Designing a minibinder against a Rhizobium MarR family regulator

The target is a MarR family winged helix-turn-helix transcriptional regulator from an unclassified Rhizobium, and the sequence used may be just one domain of it. The site is mostly helical, formed by the two ends of the chain and a few stretches between them, and it mixes hydrophobic and charged side chains.

Target sequence: MSQSLYDQMNLLTRKVRKVFDHHARARGITLARGRLLRLLGAASEGLPQNVIAQEIEVEGPTLVRMLDGLEAQGYLFRESDPGDRRVKLVRLTEEGRRQSAEVEALAQAFRARLQEGLAPEDVAAFERVIVMMSKNVEALA

Starting design: PPTDADLEAVASNPGGRFLLAALIEREARRTGLPRSEVRTRVEIRLLRYSVRRWASYFRFILGS

In silico complex, binder last:
């Protein structure tokens, strides 16, 4: 990957996070917390903590701090997996589900604004690039 | 070894080149490997971290 493309992608990511966080500030939702709530909202039975860490690509200690904060706000809780008591599942509370729905609505509105003026084929092409680059980087492991 | 916090600091900070150089020096001292080899290893890890982060954020934002 060229250095210019790398730098541009990092810059774009920083800009997107800043703008999203600005619009979500009143709800106490950052982009990182939004990703977590959306992931849990899609998983009706909850998710193991290690799976969550992999999906949102943070180290365990960072995830623990995020989960502790959201649990203190009443959005989620942890429980032992009935099938394996060594596994802790993270699940949304009822309030957490409502917050997840608000995050999804905010994300949808934000997506619409980001995509203004873009041709649908360019959006689709960009999504394909993201998928392909993700596959390629995993092969570096 | 480099942590996600190390890699995020390099990727997100305007002074990232300085932070990268410091990370490479730290890892060379820890491993005893030549700095050029350490640089290659760290840069691959940084690239992998960055692409994973971009993909996760853009899937969330693009609705994938």
């Amino acid at each position: 990957m060229s250095q210019s493309l790398y730098d541009q992608m990092n810059l774009l990511t920083r800009k997107v996070r800043k703008v999203f966080d600005h619009h979500a500030r009143a709800r106490g939702i950052t982009l990182a917390r939004g990703r977590l709530l959306r992931l849990l909202g899609a998983a009706s039975e909850g998710l193991p903590q290690n799976v969550i860490a992999q999906e949102i690509e943070v180290e365990g200690p960072t995830l623990v701090r995020m989960l502790d904060g959201l649990e203190a706000q009443g959005y989620l809780f942890r429980e032992s997996d009935p099938g394996d008591r060594r596994v802790k599942l993270v699940r949304l509370t009822e309030e957490g589900r409502r917050q997840s729905a608000e995050v999804e609505a905010l994300a949808q509105a934000f997506r619409a604004r980001l995509q203004e003026g873009l041709a649908p084929e360019d959006v689709a092409a960009f999504e394909r690039v993201i998928v392909m680059m993700s596959k390629n980087v995993e092969a570096l492991a | 070894p480099p942590t996600d916090a190390d890699l995020e600091a390099v990727a997100s900070n305007p002074g990232g080149r300085f932070l990268l150089a410091a990370l490479i020096e730290r890892e060379a001292r820890r491993t005893g490997l030549p700095r050029s080899e350490v640089r290659t290893r760290v840069e691959i890890r940084l690239l992998r971290y960055s692409v994973r982060r971009w993909a996760s954020y853009f899937r969330f934002i693009l609705g994938s």

The binder has 64 residues and meets the target mainly through its third helix. All structures and binding outcomes here come from computation, not from measurement. Each candidate makes one change to the current lead, which at first is the starting design.

1. The binder with T3N is predicted to match the current lead. Binder position 3 lies in a loop at the start of the chain, where neither threonine nor asparagine keeps hold of the target. Exchanging these small polar residues has little to act on, and Thr3 stays.

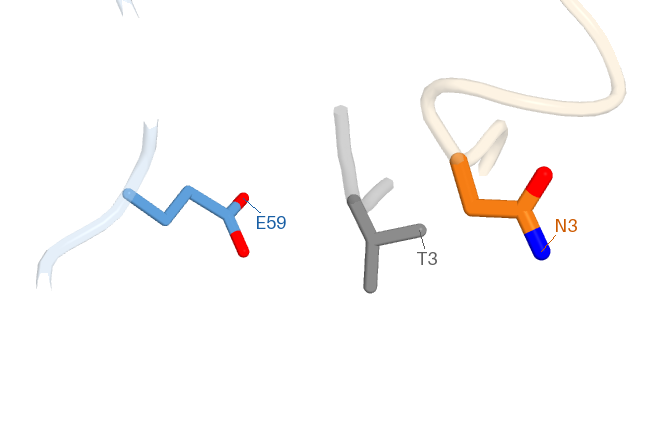
The T3N change near target Glu59, with the old side chain in gray, the new one in orange and the target's residues in blue. Each close-up shows one of several predicted models, with close polar atoms joined by dashes; the description keeps to bonds found in a majority of the models.

2. Against the current lead, R53Q likely ties on binding. In the binder's third helix, Arg53 hydrogen-bonds to target Asn10 and rests against Thr13, whereas the shorter, neutral glutamine only grazes target Glu57. Elsewhere, binder Arg48 gains a hydrogen bond to the backbone of target Leu140, and binder Asp4 loses one to the backbone of target Glu59. The gains and losses may cancel, and the change is not kept.

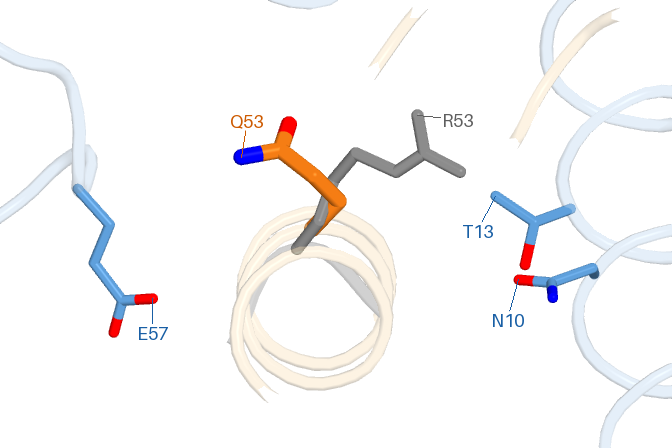
The R53Q change with target Asn10, Thr13 and Glu57.

3. Bearing the A11F substitution, the binder is expected to bind with about the same strength. Ala11, in the first helix, hydrogen-bonds through its backbone to target Arg14. Phenylalanine keeps that bond and lays its ring against target Asn10 and Thr13. However, binder Asp4 loses its bond to target Glu59, and binder Arg53 comes near the similarly charged target Arg35. The added contact brings no net benefit, so Ala11 stays.

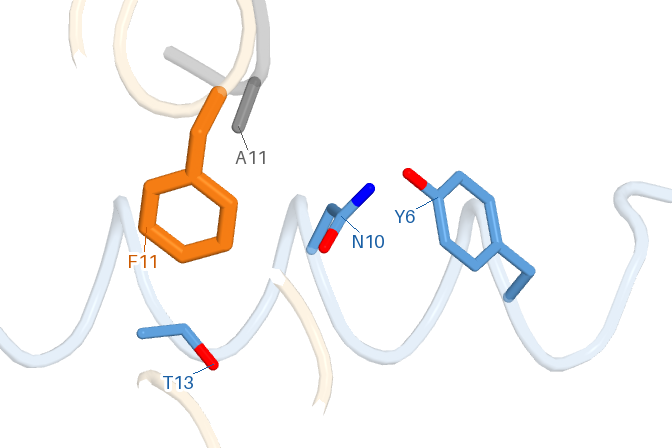
The A11F change with target Tyr6, Asn10 and Thr13.

4. If Y57V is introduced, the predicted result is a large improvement in binding. Tyr57, in the third helix, lies against target Thr13, Arg17 and Leu31. Valine keeps Thr13 and Leu31 and trades Arg17 for the hydrophobic Val16. Binder Ser56, Phe58 and Arg48 add contact with target Arg35, Thr13 and Glu138 respectively, though binder Ile61 leaves target Leu114. A compact side chain probably fits this spot better than a ring and lets the helix settle. This candidate becomes the current lead.

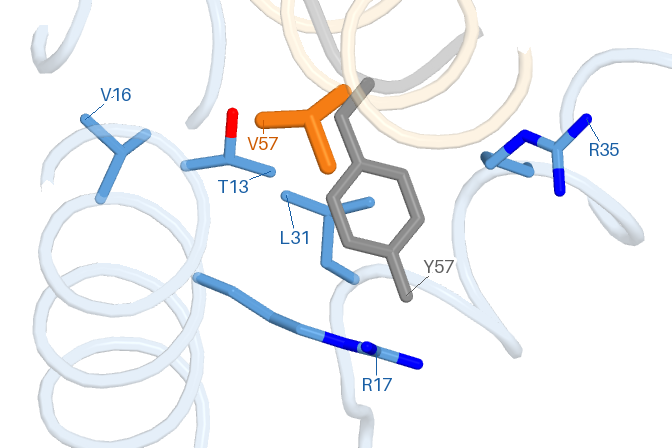
The Y57V change with target Thr13, Val16, Arg17, Leu31 and Arg35.

5. The binder with T3N, now alongside Val57, is predicted to match the current lead. The binder's loop threonine brushes target Glu59, and asparagine makes no lasting contact. So faint a touch seems to be worth little, and the lead is unchanged.

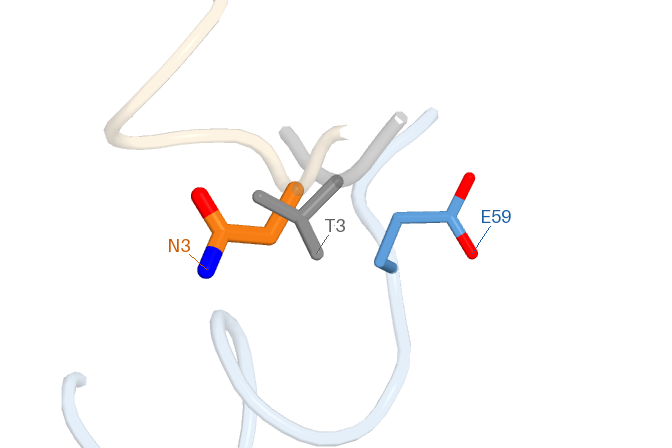
The T3N change beside target Glu59.

6. Against the current lead, I44V likely ties on binding. Ile44, in the third helix, only just reaches target Leu140, while the smaller valine sits against it more fully. Further along the helix, binder Leu62 loses contact with target Glu127. Either branched hydrophobic residue appears adequate at this edge of the site, and Ile44 is retained.

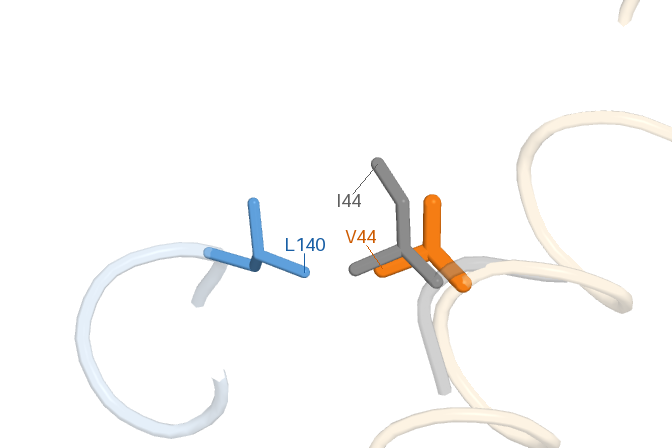
The I44V change beside target Leu140.

7. Bearing the V57F substitution, the binder is predicted to bind much less strongly. Phenylalanine keeps valine's contacts with target Thr13, Val16 and Leu31 and adds Arg17. Binder Ser56 gains a hydrogen bond to target Arg35, and binder Ile61 returns to target Leu114. Against this, binder Glu8 loses its salt bridge to target Arg17, binder Ser12 its backbone bond to target Arg14, and binder Leu47 its contact with target Val137. Since tyrosine and phenylalanine both trail valine, the likely problem is the bulk of the ring rather than tyrosine's hydroxyl. Val57 stays.

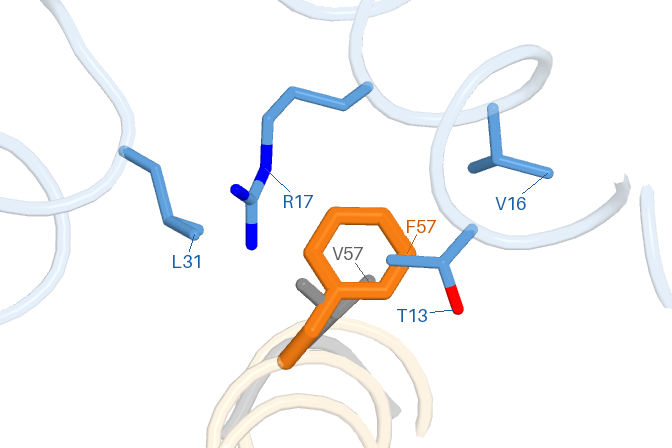
The V57F change with target Thr13, Val16, Arg17 and Leu31.

8. If F60M is introduced, binding is predicted to be impaired. Phe60, near the end of the third helix, fills a pocket lined by target Phe20, Leu31, Gly34, Arg35, Arg38, Val103 and Ala107. Methionine keeps most of these but misses Val103 and Ala107, and the backbone hydrogen bond at this position shifts from target Arg38 to Arg111. Binder Ser56 and Ile61 lose contact with target Arg35 and Leu31 respectively, although binder Arg48 gains a bond to the backbone of target Leu140. A slim, flexible chain probably fills the pocket less well than a broad ring, and Phe60 is kept.

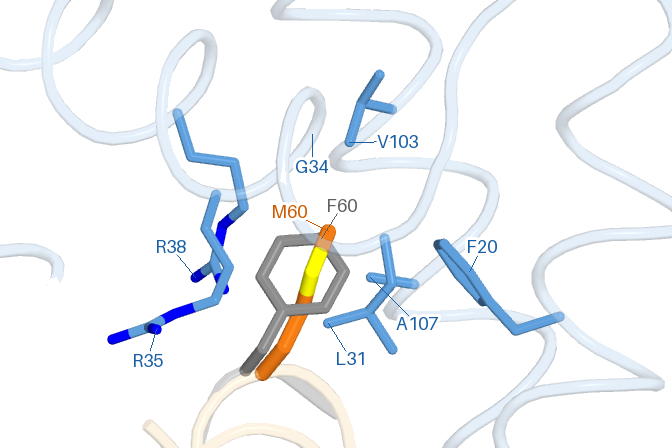
The F60M change among target Phe20, Leu31, Gly34, Arg35, Arg38, Val103 and Ala107.

9. The binder with R17L is expected to match the current lead. This is the binder's own Arg17, in its second helix, and neither it nor leucine engages the target consistently. Removing a charge outside the interface has no evident effect, and the change is set aside.

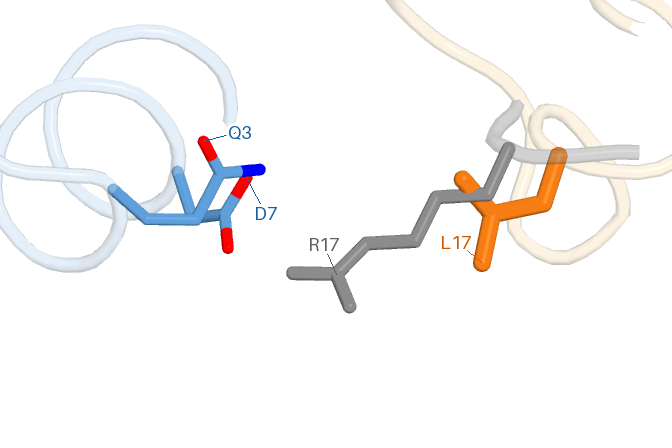
The binder's R17L change with target Gln3 and Asp7.

10. Against the current lead, L47M likely ties on binding. Leu47, in the third helix, lies against target Tyr6 and Val137. Methionine keeps both and also reaches target Met1, but a chain end is often mobile and may offer little to hold. Both hydrophobic residues seem to serve, and Leu47 remains.

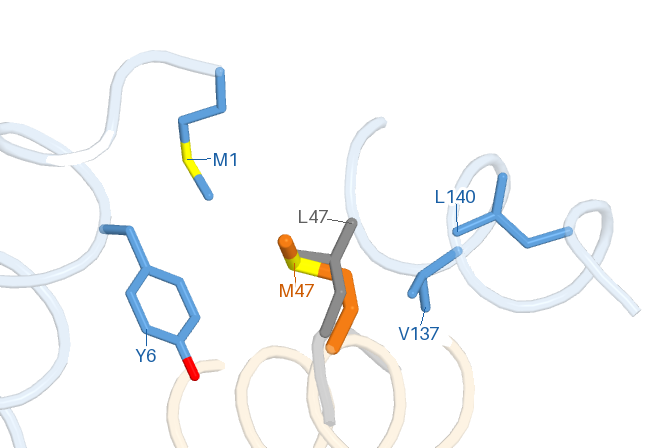
The L47M change with target Met1, Tyr6, Val137 and Leu140.

11. Bearing the R48L substitution, the binder is predicted to bind far less strongly. Arg48 extends from the third helix along target Val137, Glu138 and Ala141, at the end of the target's chain. Leucine keeps only Val137. It is shorter and has no charged tip, so it probably suits this patch of acidic side chain and backbone carbonyls poorly. The lead keeps Arg48.

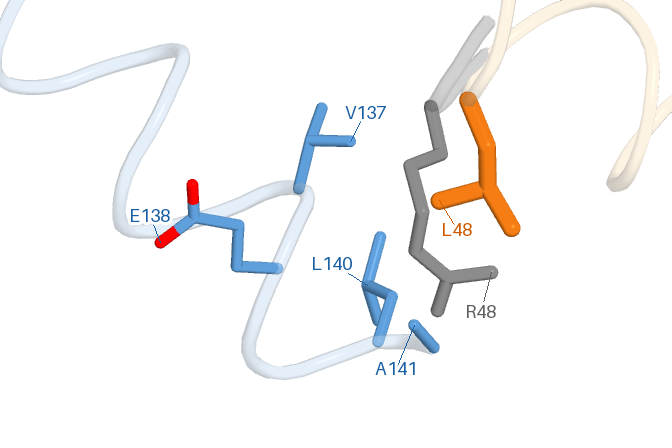
The R48L change with target Val137, Glu138, Leu140 and Ala141.

12. If R53Q is introduced now that Val57 is in place, binding is predicted to improve. In this lead, binder Arg53 sits close to target Arg17, positive charge against positive charge. Glutamine replaces that repulsion with a hydrogen bond to the same residue. Binder Val57 also reaches target Arg17, and binder Arg48 bonds to the backbone of target Leu140, while binder Glu8 loses its salt bridge to target Arg17 and binder Asp4 its packing with target Glu59. The same change tied in candidate 2, probably because binder Arg53 then had a favorable partner in target Asn10. This candidate becomes the current lead.

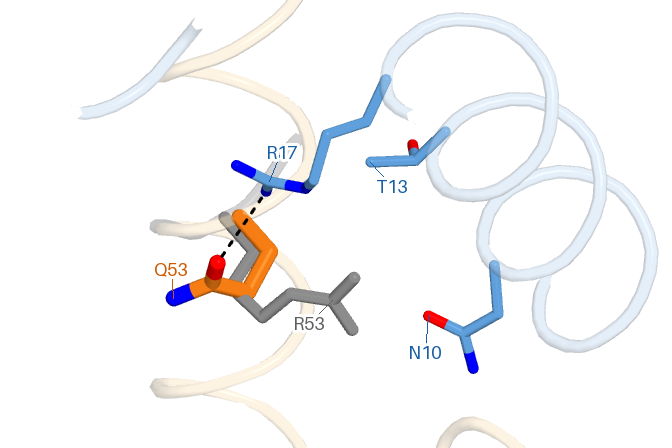
The R53Q change with target Asn10, Thr13 and Arg17.

13. The binder with R59Q is predicted to match the current lead. Arg59, in the third helix, only skims target Arg38, Ile130, Val131 and Ser134. Glutamine skims the same residues except Ser134, and binder Gly63 gains a backbone hydrogen bond to target Arg111. Charge seems to matter little at so loosely engaged a position, and Arg59 stays.

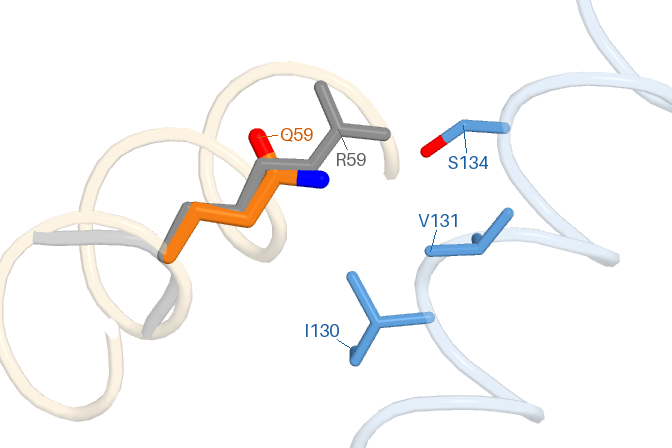
The R59Q change with target Ile130, Val131 and Ser134.

14. Against the current lead, Q53I likely loses on binding by a wide margin. Isoleucine cannot form the hydrogen bond that binder Gln53 makes to target Arg17, and it only brushes that residue and Thr13. Binder Arg48 and Arg52 also lose their salt bridges to target Glu138. Binder Glu8 regains its bridge to target Arg17, binder Arg52 bonds to the backbone of target Glu57, and binder Ile61 meets target Leu114, but these do not compensate. Simply being uncharged appears insufficient at position 53, where a polar hydrogen-bond partner suits the target's arginine. Gln53 is retained.

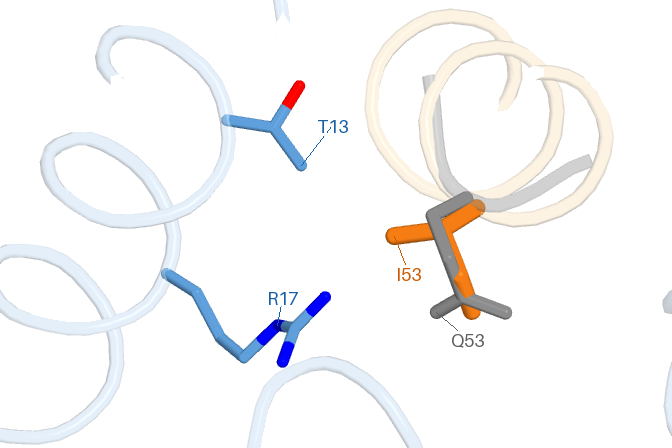
The Q53I change with target Thr13 and Arg17.

15. Bearing the T3N substitution on top of Val57 and Gln53, the binder is expected to bind with essentially unchanged strength. Neither residue in this binder loop stays in contact with the target, which fits the earlier ties here. Thr3 remains.

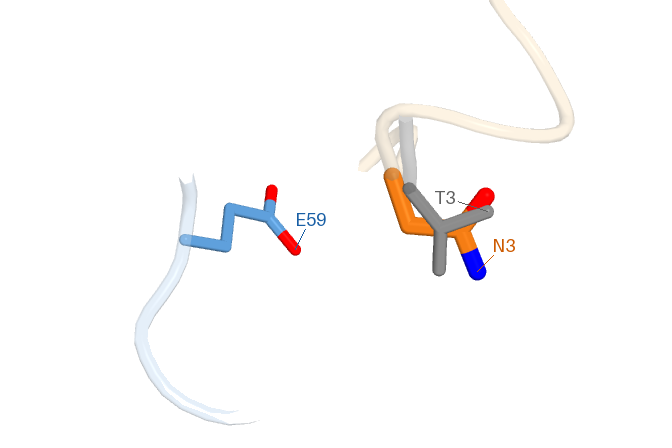
The T3N change with target Glu59.

16. If R48K is introduced, the prediction is for little or no change in binding. Binder Arg48 hydrogen-bonds to the backbone of target Val137 and Leu140, lies along Val137 and Glu138, and forms a salt bridge with Glu138. Lysine gives up the bridge and the Val137 bond, but keeps the Leu140 bond and lies against both Val137 and Leu140. Binder Asp4 also gains contact with target Glu59. Taken with the leucine result, this suggests that a long, positively charged hydrogen-bond donor matters more than that particular salt bridge. Arg48 stays.

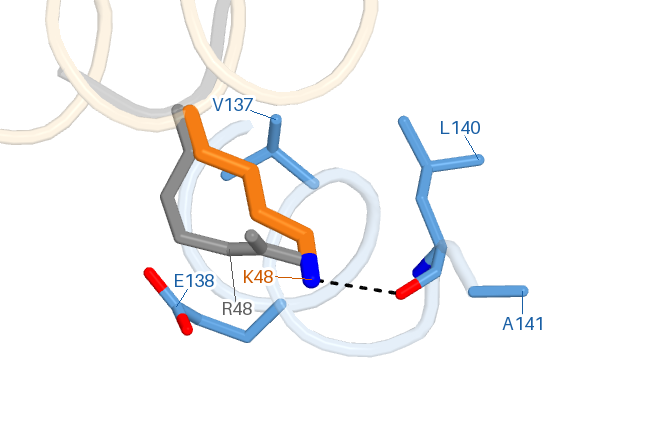
The R48K change with target Val137, Glu138, Leu140 and Ala141.

17. The binder with D4Q is predicted to match the current lead. Asp4, in the first helix, sits near target Glu59, which is also negative. Glutamine removes that charge and rests against Glu59, and binder Ser50 gains a hydrogen bond to target Asn10. These contacts look favorable and do not explain the tie, though repulsion at an exposed rim may cost little. The change is not kept.

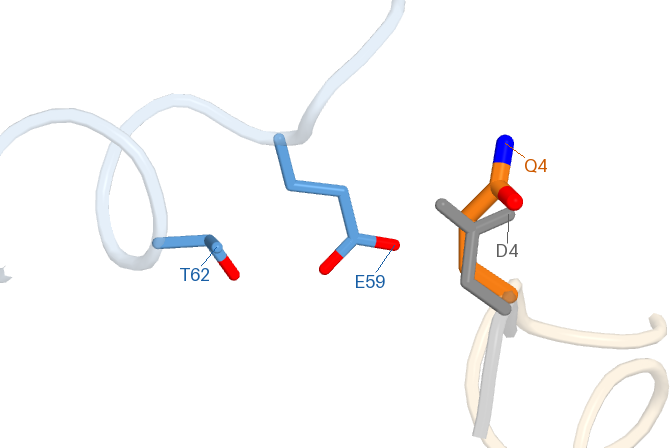
The D4Q change with target Glu59 and Thr62.

18. Against the current lead, W54V likely loses heavily on binding. Trp54, in the middle of the third helix, spreads across target Met1, Tyr6, Met9, Asn10, Thr13 and Met133, and hydrogen-bonds to Asn10. Valine reaches only Met9. Binder Ser50 loses its hold on target Tyr6, and binder Arg48 its bond to the backbone of target Val137. New contacts elsewhere, including a salt bridge from binder Arg59 to target Glu57, do not make up for this. Valine probably leaves empty a space that the large ring system fills, so Trp54 stays.

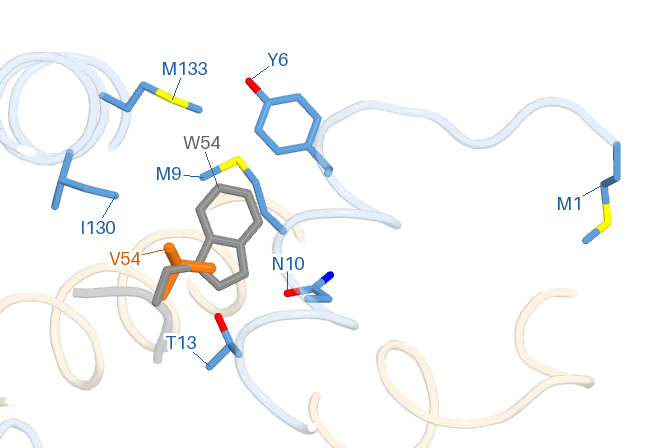
The W54V change among target Met1, Tyr6, Met9, Asn10, Thr13, Ile130 and Met133.

The best design overall is candidate 12, which carries Y57V and R53Q. It is predicted to bind far better than the starting design, and its interface is modelled with confidence.

Final design: PPTDADLEAVASNPGGRFLLAALIEREARRTGLPRSEVRTRVEIRLLRYSVRQWASVFRFILGS

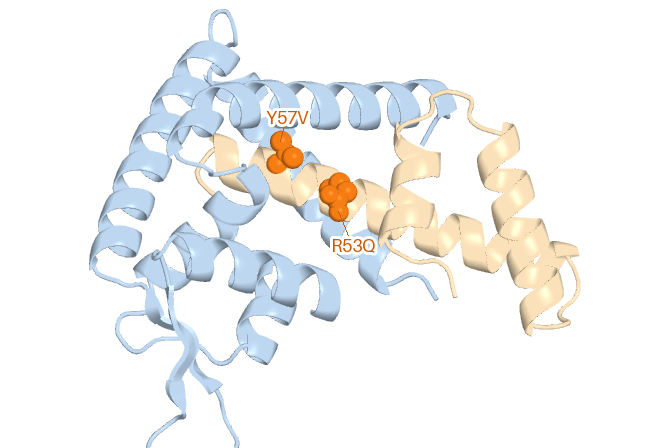
The whole final complex, with the target in pale blue, the binder in pale orange and the side chains that differ from the start as orange spheres.

For this target, the predictions favor a binder whose third helix carries the interface, with each hydrophobic side chain sized to its spot. Binder position 54 prefers tryptophan against target Tyr6, Met9, Asn10 and Met133, and position 60 prefers phenylalanine in the pocket running from target Phe20 to Val103 and Ala107. Between them, position 57 prefers a compact valine against target Thr13, Val16 and Leu31. Binder Val51, Phe58, Ile61 and Leu62 extend this hydrophobic face, although none of them is varied here.

Among the polar positions, the predictions favor arginine or lysine at binder position 48, facing the end of the target's chain. With Val57 in place, they favor a neutral hydrogen-bonding glutamine at position 53, facing target Arg17. The substitutions tried at binder positions 3, 4, 11, 17, 44, 47 and 59 make little predicted difference. The choices the predictions disfavor are an aromatic ring at 57, valine at 54, methionine at 60, aliphatic replacements at 48 or 53, and a positive charge at 53 when it sits beside target Arg17.